The target is a NUDIX hydrolase from Chloroflexota.

Target sequence: MKFKRILANLLQQFVPLRWAFSMAVKLFAPRNTVGVMGAIFNNSGQVLLVEHVFRPQQPWGLPGGWVERGEDPAQTIQRELQEELNLAIAVRKLLFCEPQGDESLSSTPLGLAIVFYCRLIDEQSTISLDNAHSAYEVLSYEWMYPHRIEIDLSPQQRKAIYMGQIEFDKEKNVQITKS

The site combines strand residues, including Glu51, Leu139 and Ser140, with loops carrying Val53, Phe54 and the stretch from Leu129 to Tyr136. A 94-residue minibinder meets it with helices 1 and 4.

Starting binder: SRRERRERIIRRAARELRRIYAKFRQATTAEELRRVVREFARLFRAYLRYFPGVRGILRQHEEALRRNASIREFKAIILEGVFVFALEMRIGAS

Predicted structure:
């Protein structure tokens, strides 16, 4: 205890020591990726799926992306949908956070997947894949009813869609009882 | 600028890739798939000077057209071509 107090006092007195300690923490802290996905529902109860070029084993899945430095995950999914698909969404609820299930060559068990239930803001909007930065990464998209999905999806994505359907149904029940 | 021109080229190439890919997804017969392979070969040839890395997959498409390739063979080469062309566009964008 006495040694720790002496060390704390030294760090407080010597700004260069505090700066060096802070830099060392930043340099040696564990690195993890944080991915986000959105189970995005329209008013008809369809969920949005996209077909990825660079995932040949599992090309279809929920739209998403990587959390950037200083960005919270809800901001990430909103930004990714706007940039990749020209689509404005409302983040309604966190569904779950799990270790990243890996479908790529960069498969490290150190990543996290965060999944949100989302709603389409403008039902008249159209998805656009014509953008300069990711025009070659998404081949197609489709709005699908969850109970009619025959496309091969990962267990994690199936779970996300199932949980999203529950949230969608809850919202529709509330709307019916209030009208 | 040179960057803006490169971005326009990539965007146009990606639109054509997606257009032909939509035909692939709807194709159910060997003749339909043969037409899709022919369209991809034209696409790769048209962009060869911008994406020289597609030369190999272009030759594979042309070879498949010259022989009686199976439906499975046509599907495999189409999917490989899409991957290779998109990879060339990613490299060109960086």
């Amino acid at each position: 205890m006495k040694f720790k107090r002496i060390l704390a006092n030294l760090l407080q007195q010597f700004v260069p020591l505090r700066w060096a300690f802070s830099m060392a923490v930043k340099l040696f802290a564990p690195r993890n990726t944080v991915g986000v996905m959105g189970a995005i529902f329209n008013n008809s109860g369809q969920v949005l799926l996209v077909e990825h070029v660079f995932r040949p084993q599992q090309p279809w899945g929920l739209p998403g992306g990587w959390v950037e430095r200083g960005e919270d995950p809800a901001q990430t999914i909103q930004r990714e949908l706007q940039e990749e698909l020209n689509l404005a969404i409302a983040v309604r609820k966190l569904l779950f956070c799990e270790p990243q299930g890996d479908e790529s060559l960069s498969s490290t068990p150190l990543g996290l997947a965060i999944v949100f239930y989302c709603r389409l803001i403008d039902e008249q909007s159209t998805i656009s894949l014509d953008n300069a930065h990711s025009a070659y990464e998404v081949l197609s998209y489709e709005w699908m009813y969850p109970h009619r999905i025959e496309i091969d999806l990962s267990p994690q994505q199936r779970k996300a869609i199932y949980m999203g359907q529950i949230e969608f149904d809850k919202e529709k029940n509330v709307q019916i009882t209030k009208s | 600028s040179r960057r803006e021109r490169r971005e326009r080229i990539i965007r146009r190439a990606a639109r054509e890739l997606r257009r032909i890919y939509a035909k692939f997804r709807q194709a159910t017969t060997a003749e339909e798939l043969r037409r899709v392979v022919r369209e991809f070969a034209r696409l790769f040839r048209a962009y060869l000077r911008y994406f020289p890395g597609v030369r190999g997959i272009l030759r594979q498409h042309e070879e498949a057209l010259r022989r009686n390739a199976s439906i499975r063979e046509f599907k495999a080469i189409i999917l490989e071509g899409v991957f290779v062309f998109a990879l060339e566009m990613r490299i060109g964008a960086s």

All structures and binding effects here are computed predictions, not measurements.

## Mutant 1: positions 80 and 94

Binder glutamate 80, on helix 4, goes to alanine, and terminal serine 94 to glutamine. Neither touches the target consistently. With these swaps, the binder likely ranks below the running best, our starting design. The new residues make no lasting contact either, but the pose shifts and binder Ala86 meets target Tyr136. The contacts don't explain the loss.

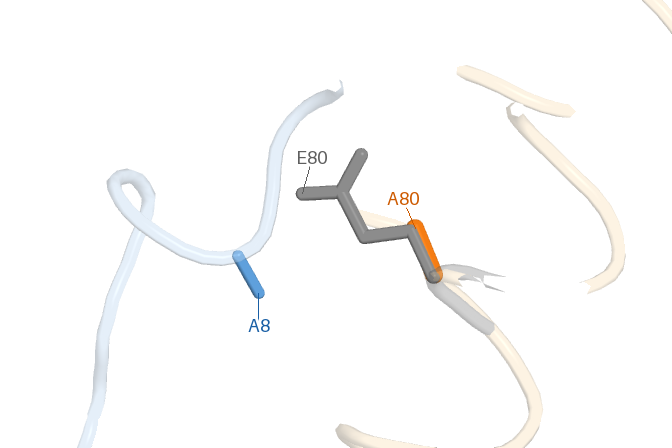
Glutamate 80 (gray) to alanine (orange), with target Ala8 (blue) and the old binder overlaid on the new pose. In every panel, a dashed line is a polar contact in that particular model; only those that persist from model to model count as bonds in the text.

## Mutant 2: positions 14 and 90

Alanine 14, on helix 1 against target Ala135, becomes phenylalanine. Arginine 90, on helix 4 against target Phe54 and Tyr136, becomes valine. The pair is expected to weaken the complex greatly. No reliable pose emerges; one possibility is that the ring cannot fit where a methyl sat.

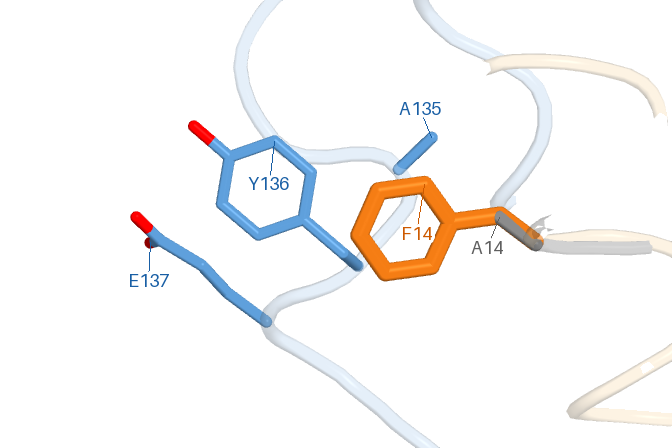
Alanine 14 to phenylalanine, overlaid on the earlier pose, with target Ala135, Tyr136 and Glu137.

## Mutant 3: positions 11 and 90

Arginine 11, salt-bridged to target Asp130, goes to lysine, and arginine 90, against the target's two rings, to methionine. When these are introduced, the predicted complex is far weaker, and its arrangement uncertain. Lysine keeps the charge while methionine drops it, but either swap could be responsible.

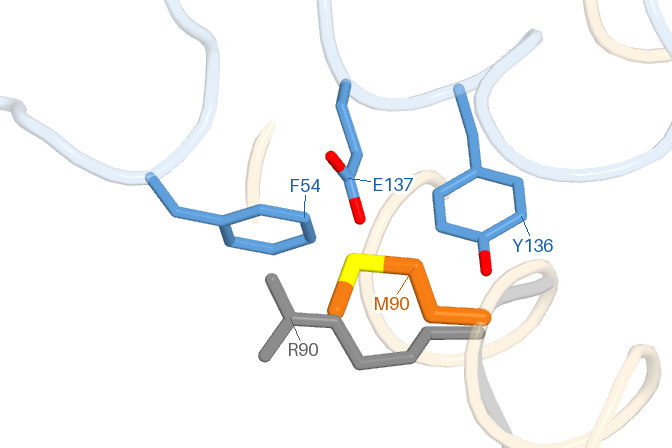
Arginine 90 to methionine, overlaid on the earlier pose, with target Phe54, Tyr136 and Glu137.

## Mutant 4: positions 25 and 90

Arginine 25, which hydrogen-bonds from helix 1 to target Ser140, becomes tyrosine, and arginine 90, beside target Phe54 and Tyr136, becomes lysine. These swaps yield a much looser binder in the prediction, with no dependable placement. Perhaps the stiff tyrosine cannot reproduce arginine's hydrogen bond.

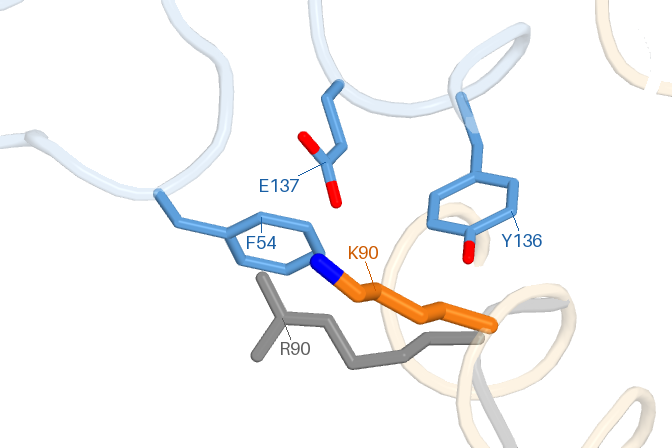
Arginine 90 to lysine, overlaid on the earlier pose, with target Phe54, Tyr136 and Glu137.

## Mutant 5: positions 21 and 90

Tyrosine 21, on helix 1, hydrogen-bonds to target Glu51 and leans on Leu139. It goes to tryptophan, and arginine 90, on the target's aromatic pair, to histidine. With both, the binder likely ranks far below the running best. Its pose is unresolved, though tryptophan may be too bulky here.

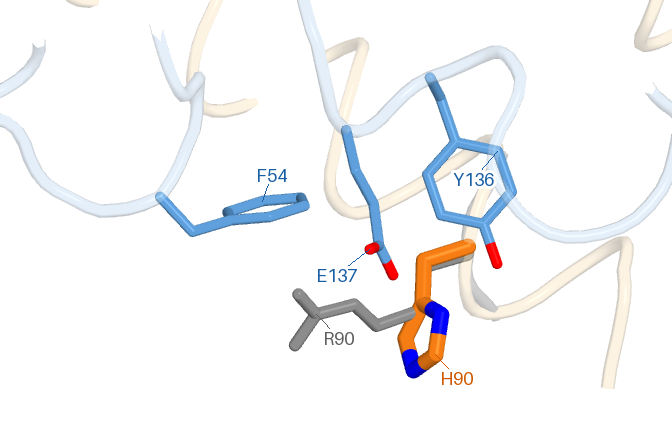
Arginine 90 to histidine, overlaid on the earlier pose, with target Phe54, Tyr136 and Glu137.

## Mutant 6: positions 11 and 83

Arginine 11, partner of target Asp130, becomes aspartate, and phenylalanine 83, on helix 4 against target Phe54, becomes isoleucine. This is expected to weaken the complex severely. Without a trustworthy pose, I can only suspect repulsion between carboxylates, lost aromatic packing, or both.

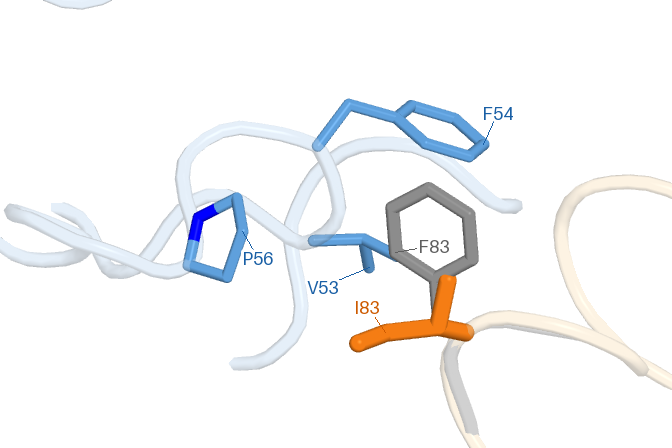
Phenylalanine 83 to isoleucine, overlaid on the earlier pose, with target Val53, Phe54 and Pro56.

## Mutant 7: positions 18 and 86

Arginine 18, on helix 1, lies against target Leu129 and Leu139 and hydrogen-bonds to the Ala135 backbone. It goes to tyrosine, while alanine 86, on helix 4 against target Val53 and Phe54, goes to leucine. When both are introduced, the modelled complex is far weaker and has no clear geometry. Tyrosine may forfeit the backbone bond, and leucine may crowd a close fit.

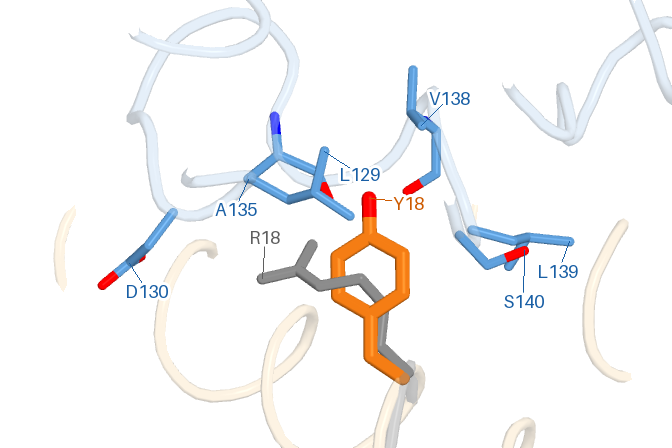
Arginine 18 to tyrosine, overlaid on the earlier pose, with target Leu129, Ala135, Leu139 and their neighbours.

## Mutant 8: positions 18 and 87

The same arginine 18, spanning target Leu129, Ala135 and Leu139, becomes valine. Leucine 87, on helix 4 against target Phe54, becomes glutamate. Together they yield a binder predicted to be looser. It docks differently, with Val18 on target Leu94 and Cys97 and Glu87 hydrogen-bonded to target Thr33, suggesting that the original site has lost important support.

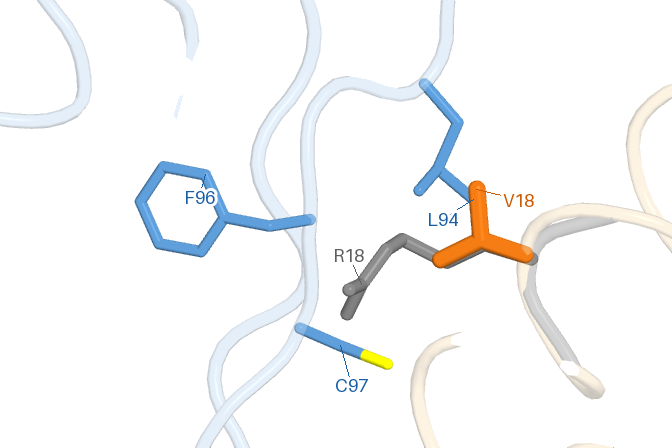
Arginine 18 to valine, with target Leu94, Phe96 and Cys97 and the old binder overlaid on the new pose.

## Mutant 9: positions 21 and 90

Tyrosine 21, touching target Glu51 and Leu139, goes to histidine, and arginine 90, on target Phe54 and Tyr136, to lysine. With these swaps, the binder likely ranks above the running best, and both carry forward.

His21 keeps target Leu139 but lets go of Glu51, and binder Arg11 loses its salt bridge. Lys90 holds both rings and adds a salt bridge to target Glu137, a plausible source of the gain. Lysine also appeared in mutant 4, which now casts suspicion on that binder's Tyr25.

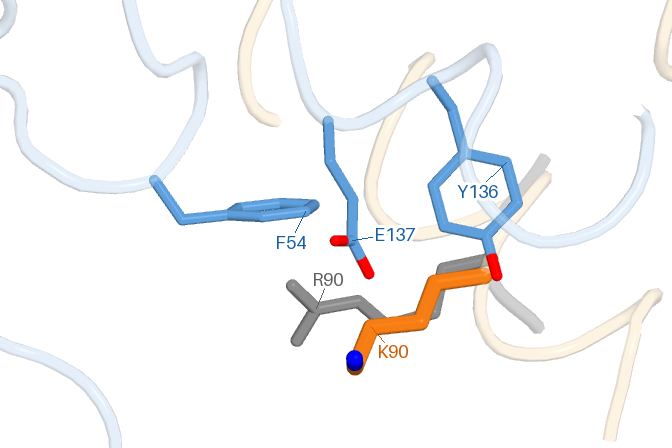
Arginine 90 to lysine, with target Phe54, Tyr136 and Glu137.

## Mutant 10: positions 89 and 90

Methionine 89, on helix 4 against target Tyr136, becomes phenylalanine, and lysine 90, paired with target Glu137, becomes glutamate. These swaps are expected to weaken the complex sharply. The binder cannot be placed reliably, but facing one acid with another is a likely penalty.

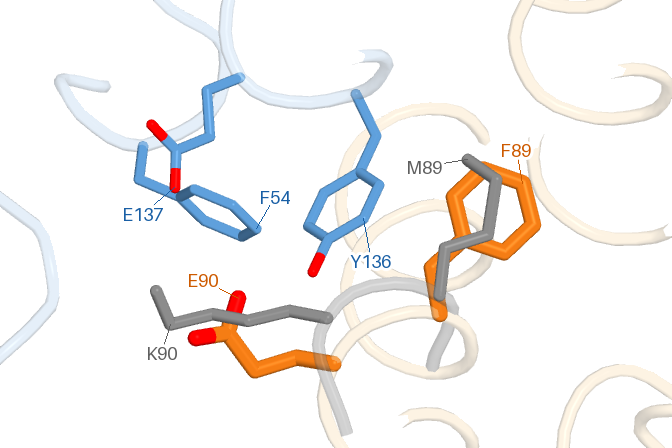
Lysine 90 to glutamate and methionine 89 to phenylalanine, with target Phe54, Tyr136 and Glu137.

## Mutant 11: positions 17 and 79

Leucine 17, on helix 1 against target Leu139, goes to methionine. Leucine 79, on helix 4 without a regular target partner, goes to tryptophan. When these are introduced, the computed complex is tighter, and both stay.

Met17 reaches target Tyr136, and Trp79 covers target Pro59 and Leu139. Binder His21 now hydrogen-bonds to target Glu51 and binder Val82 meets target Val53, though Arg18 loses a bond to the target's Leu129 backbone. The indole probably buries surface that leucine could not reach, but neither swap is tested alone.

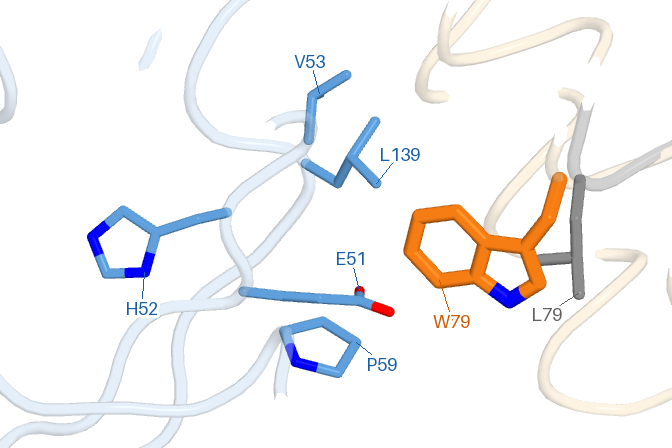
Leucine 79 to tryptophan, with target Glu51, His52, Val53, Pro59 and Leu139.

## Mutant 12: position 82

Valine 82, on helix 4 against target Val53 and Leu139, becomes methionine. This single swap yields a binder predicted to be tighter, the new running best. Met82 retains only target Leu139, so added contacts are not the explanation. A flexible side chain may fit better, and methionine generally suits a helix better than branched valine.

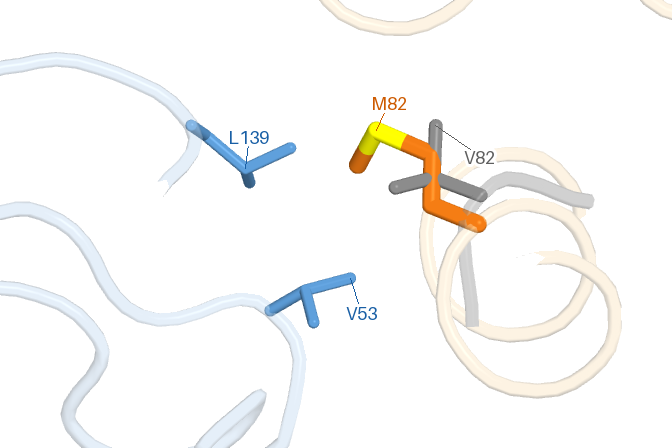
Valine 82 to methionine, with target Val53 and Leu139.

## Mutant 13: positions 14 and 90

Alanine 14, against target Ala135 and Tyr136, and lysine 90, engaging target Phe54, Tyr136 and Glu137, both go to phenylalanine. With these rings, the binder likely ranks far below the running best. No convincing pose appears. As in mutant 2, position 14 may be overfilled, and phenylalanine at 90 cannot form a salt bridge.

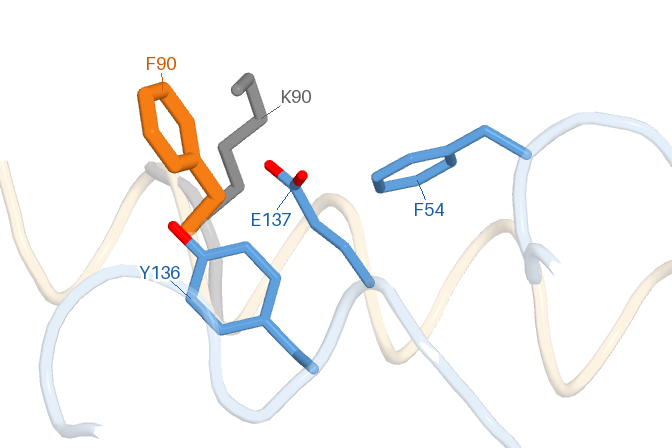
Lysine 90 to phenylalanine, overlaid on the earlier pose, with target Phe54, Tyr136 and Glu137.

## Mutant 14: positions 7 and 89

Glutamate 7, on helix 1 against target Ala132, becomes isoleucine, and methionine 89, on target Tyr136, becomes serine. The pair is expected to weaken the complex greatly. The docking is uncertain, but serine is probably too short and polar to cover the tyrosine ring.

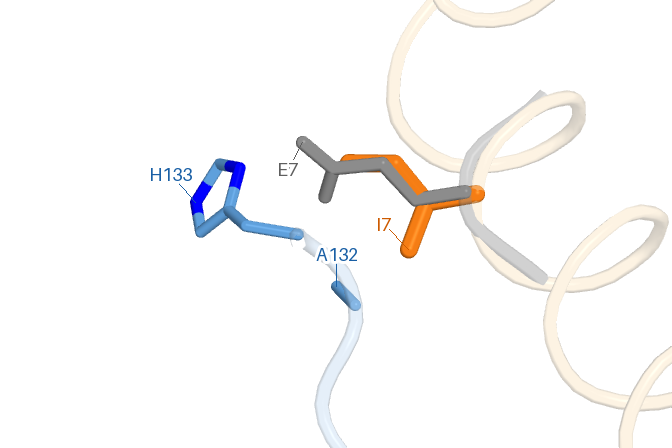
Glutamate 7 to isoleucine, overlaid on the earlier pose, with target Ala132 and His133.

## Mutant 15: positions 7 and 89

Glutamate 7, beside target Ala132, now goes to leucine, and methionine 89, beside target Tyr136, to phenylalanine. When these are introduced, predicted binding is about the same, so the running best stays.

Leu7 touches target Ala132 and His133, and Phe89 keeps target Tyr136. However, binder Ile10 and Met17 lose that tyrosine, and Ala14 loses target Ala135, so gains and losses may cancel. Tolerance of Phe89 points toward Glu90 as the binder's problem in mutant 10.

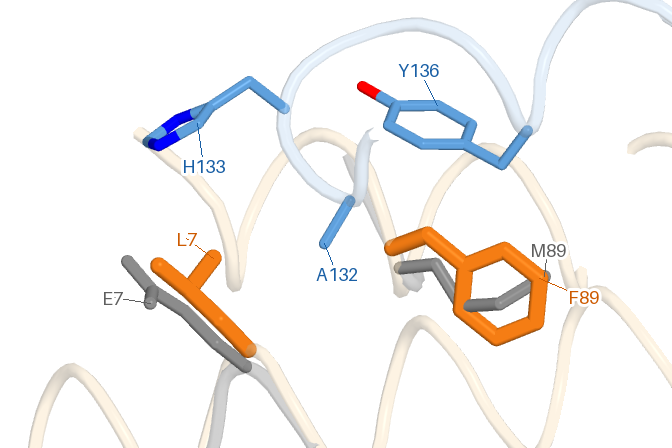
Glutamate 7 to leucine and methionine 89 to phenylalanine, with target Ala132, His133 and Tyr136.

## Mutant 16: positions 15 and 87

Arginine 15, salt-bridged from helix 1 to target Asp130, becomes tyrosine. Leucine 87, now only grazing target Phe54, becomes lysine. These swaps yield a binder modelled as tighter, and both are kept.

Tyr15 has no stable target contact, and Lys87 still just brushes the ring. Elsewhere, binder Glu7 and the Ala93 backbone gain hydrogen bonds to target His133, Ile10 moves from target Tyr136 to Ala132, and Lys90 loses its bridge to target Glu137. The swapped residues' own contacts don't explain the gain; a resettling against this loop might.

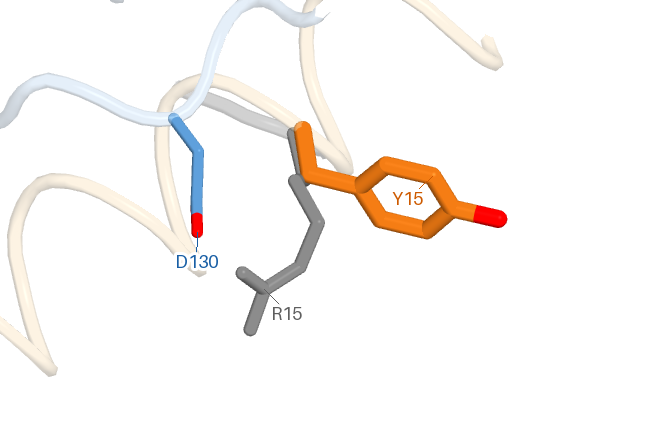
Arginine 15 to tyrosine, with target Asp130.

## The overall best

Mutant 16 is the best design, predicted to bind far better than the start. It carries Tyr15, Met17, His21, Trp79, Met82, Lys87 and Lys90.

Final binder: SRRERRERIIRRAAYEMRRIHAKFRQATTAEELRRVVREFARLFRAYLRYFPGVRGILRQHEEALRRNASIREFKAIIWEGMFVFAKEMKIGAS

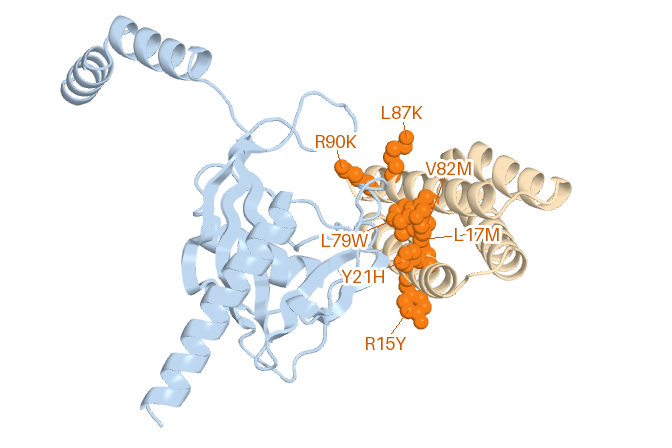
The final complex, with the target pale blue, the binder pale orange and changed side chains as orange spheres.

## What this target wants

The predictions favor hydrophobic cover from both helices. Around target Leu139, that means binder methionines at 17 and 82 and a tryptophan at 79, which also reaches target Val53, Pro56 and Pro59. Only Met82 has its benefit isolated. The best designs keep an aromatic at 83 against target Phe54 and a sizeable nonpolar residue at 89 against target Tyr136.

Among polar positions, the predictions favor arginine at 18 for the target's Ala135 backbone, a modestly sized hydrogen-bonding ring at 21 for target Glu51, and a long, positive side chain at 90 along target Phe54 and Tyr136. Binder Glu7 can bond to target His133 at the edge. Individual salt bridges appear dispensable, since the final design has none to target Asp130 or Glu137.

On the evidence of paired swaps, the predictions argue against acids at binder positions 11 and 90, replacing Arg18, a small polar residue at 89, and bulk at 14 and 86, where alanines seem to let the helices sit close to the target.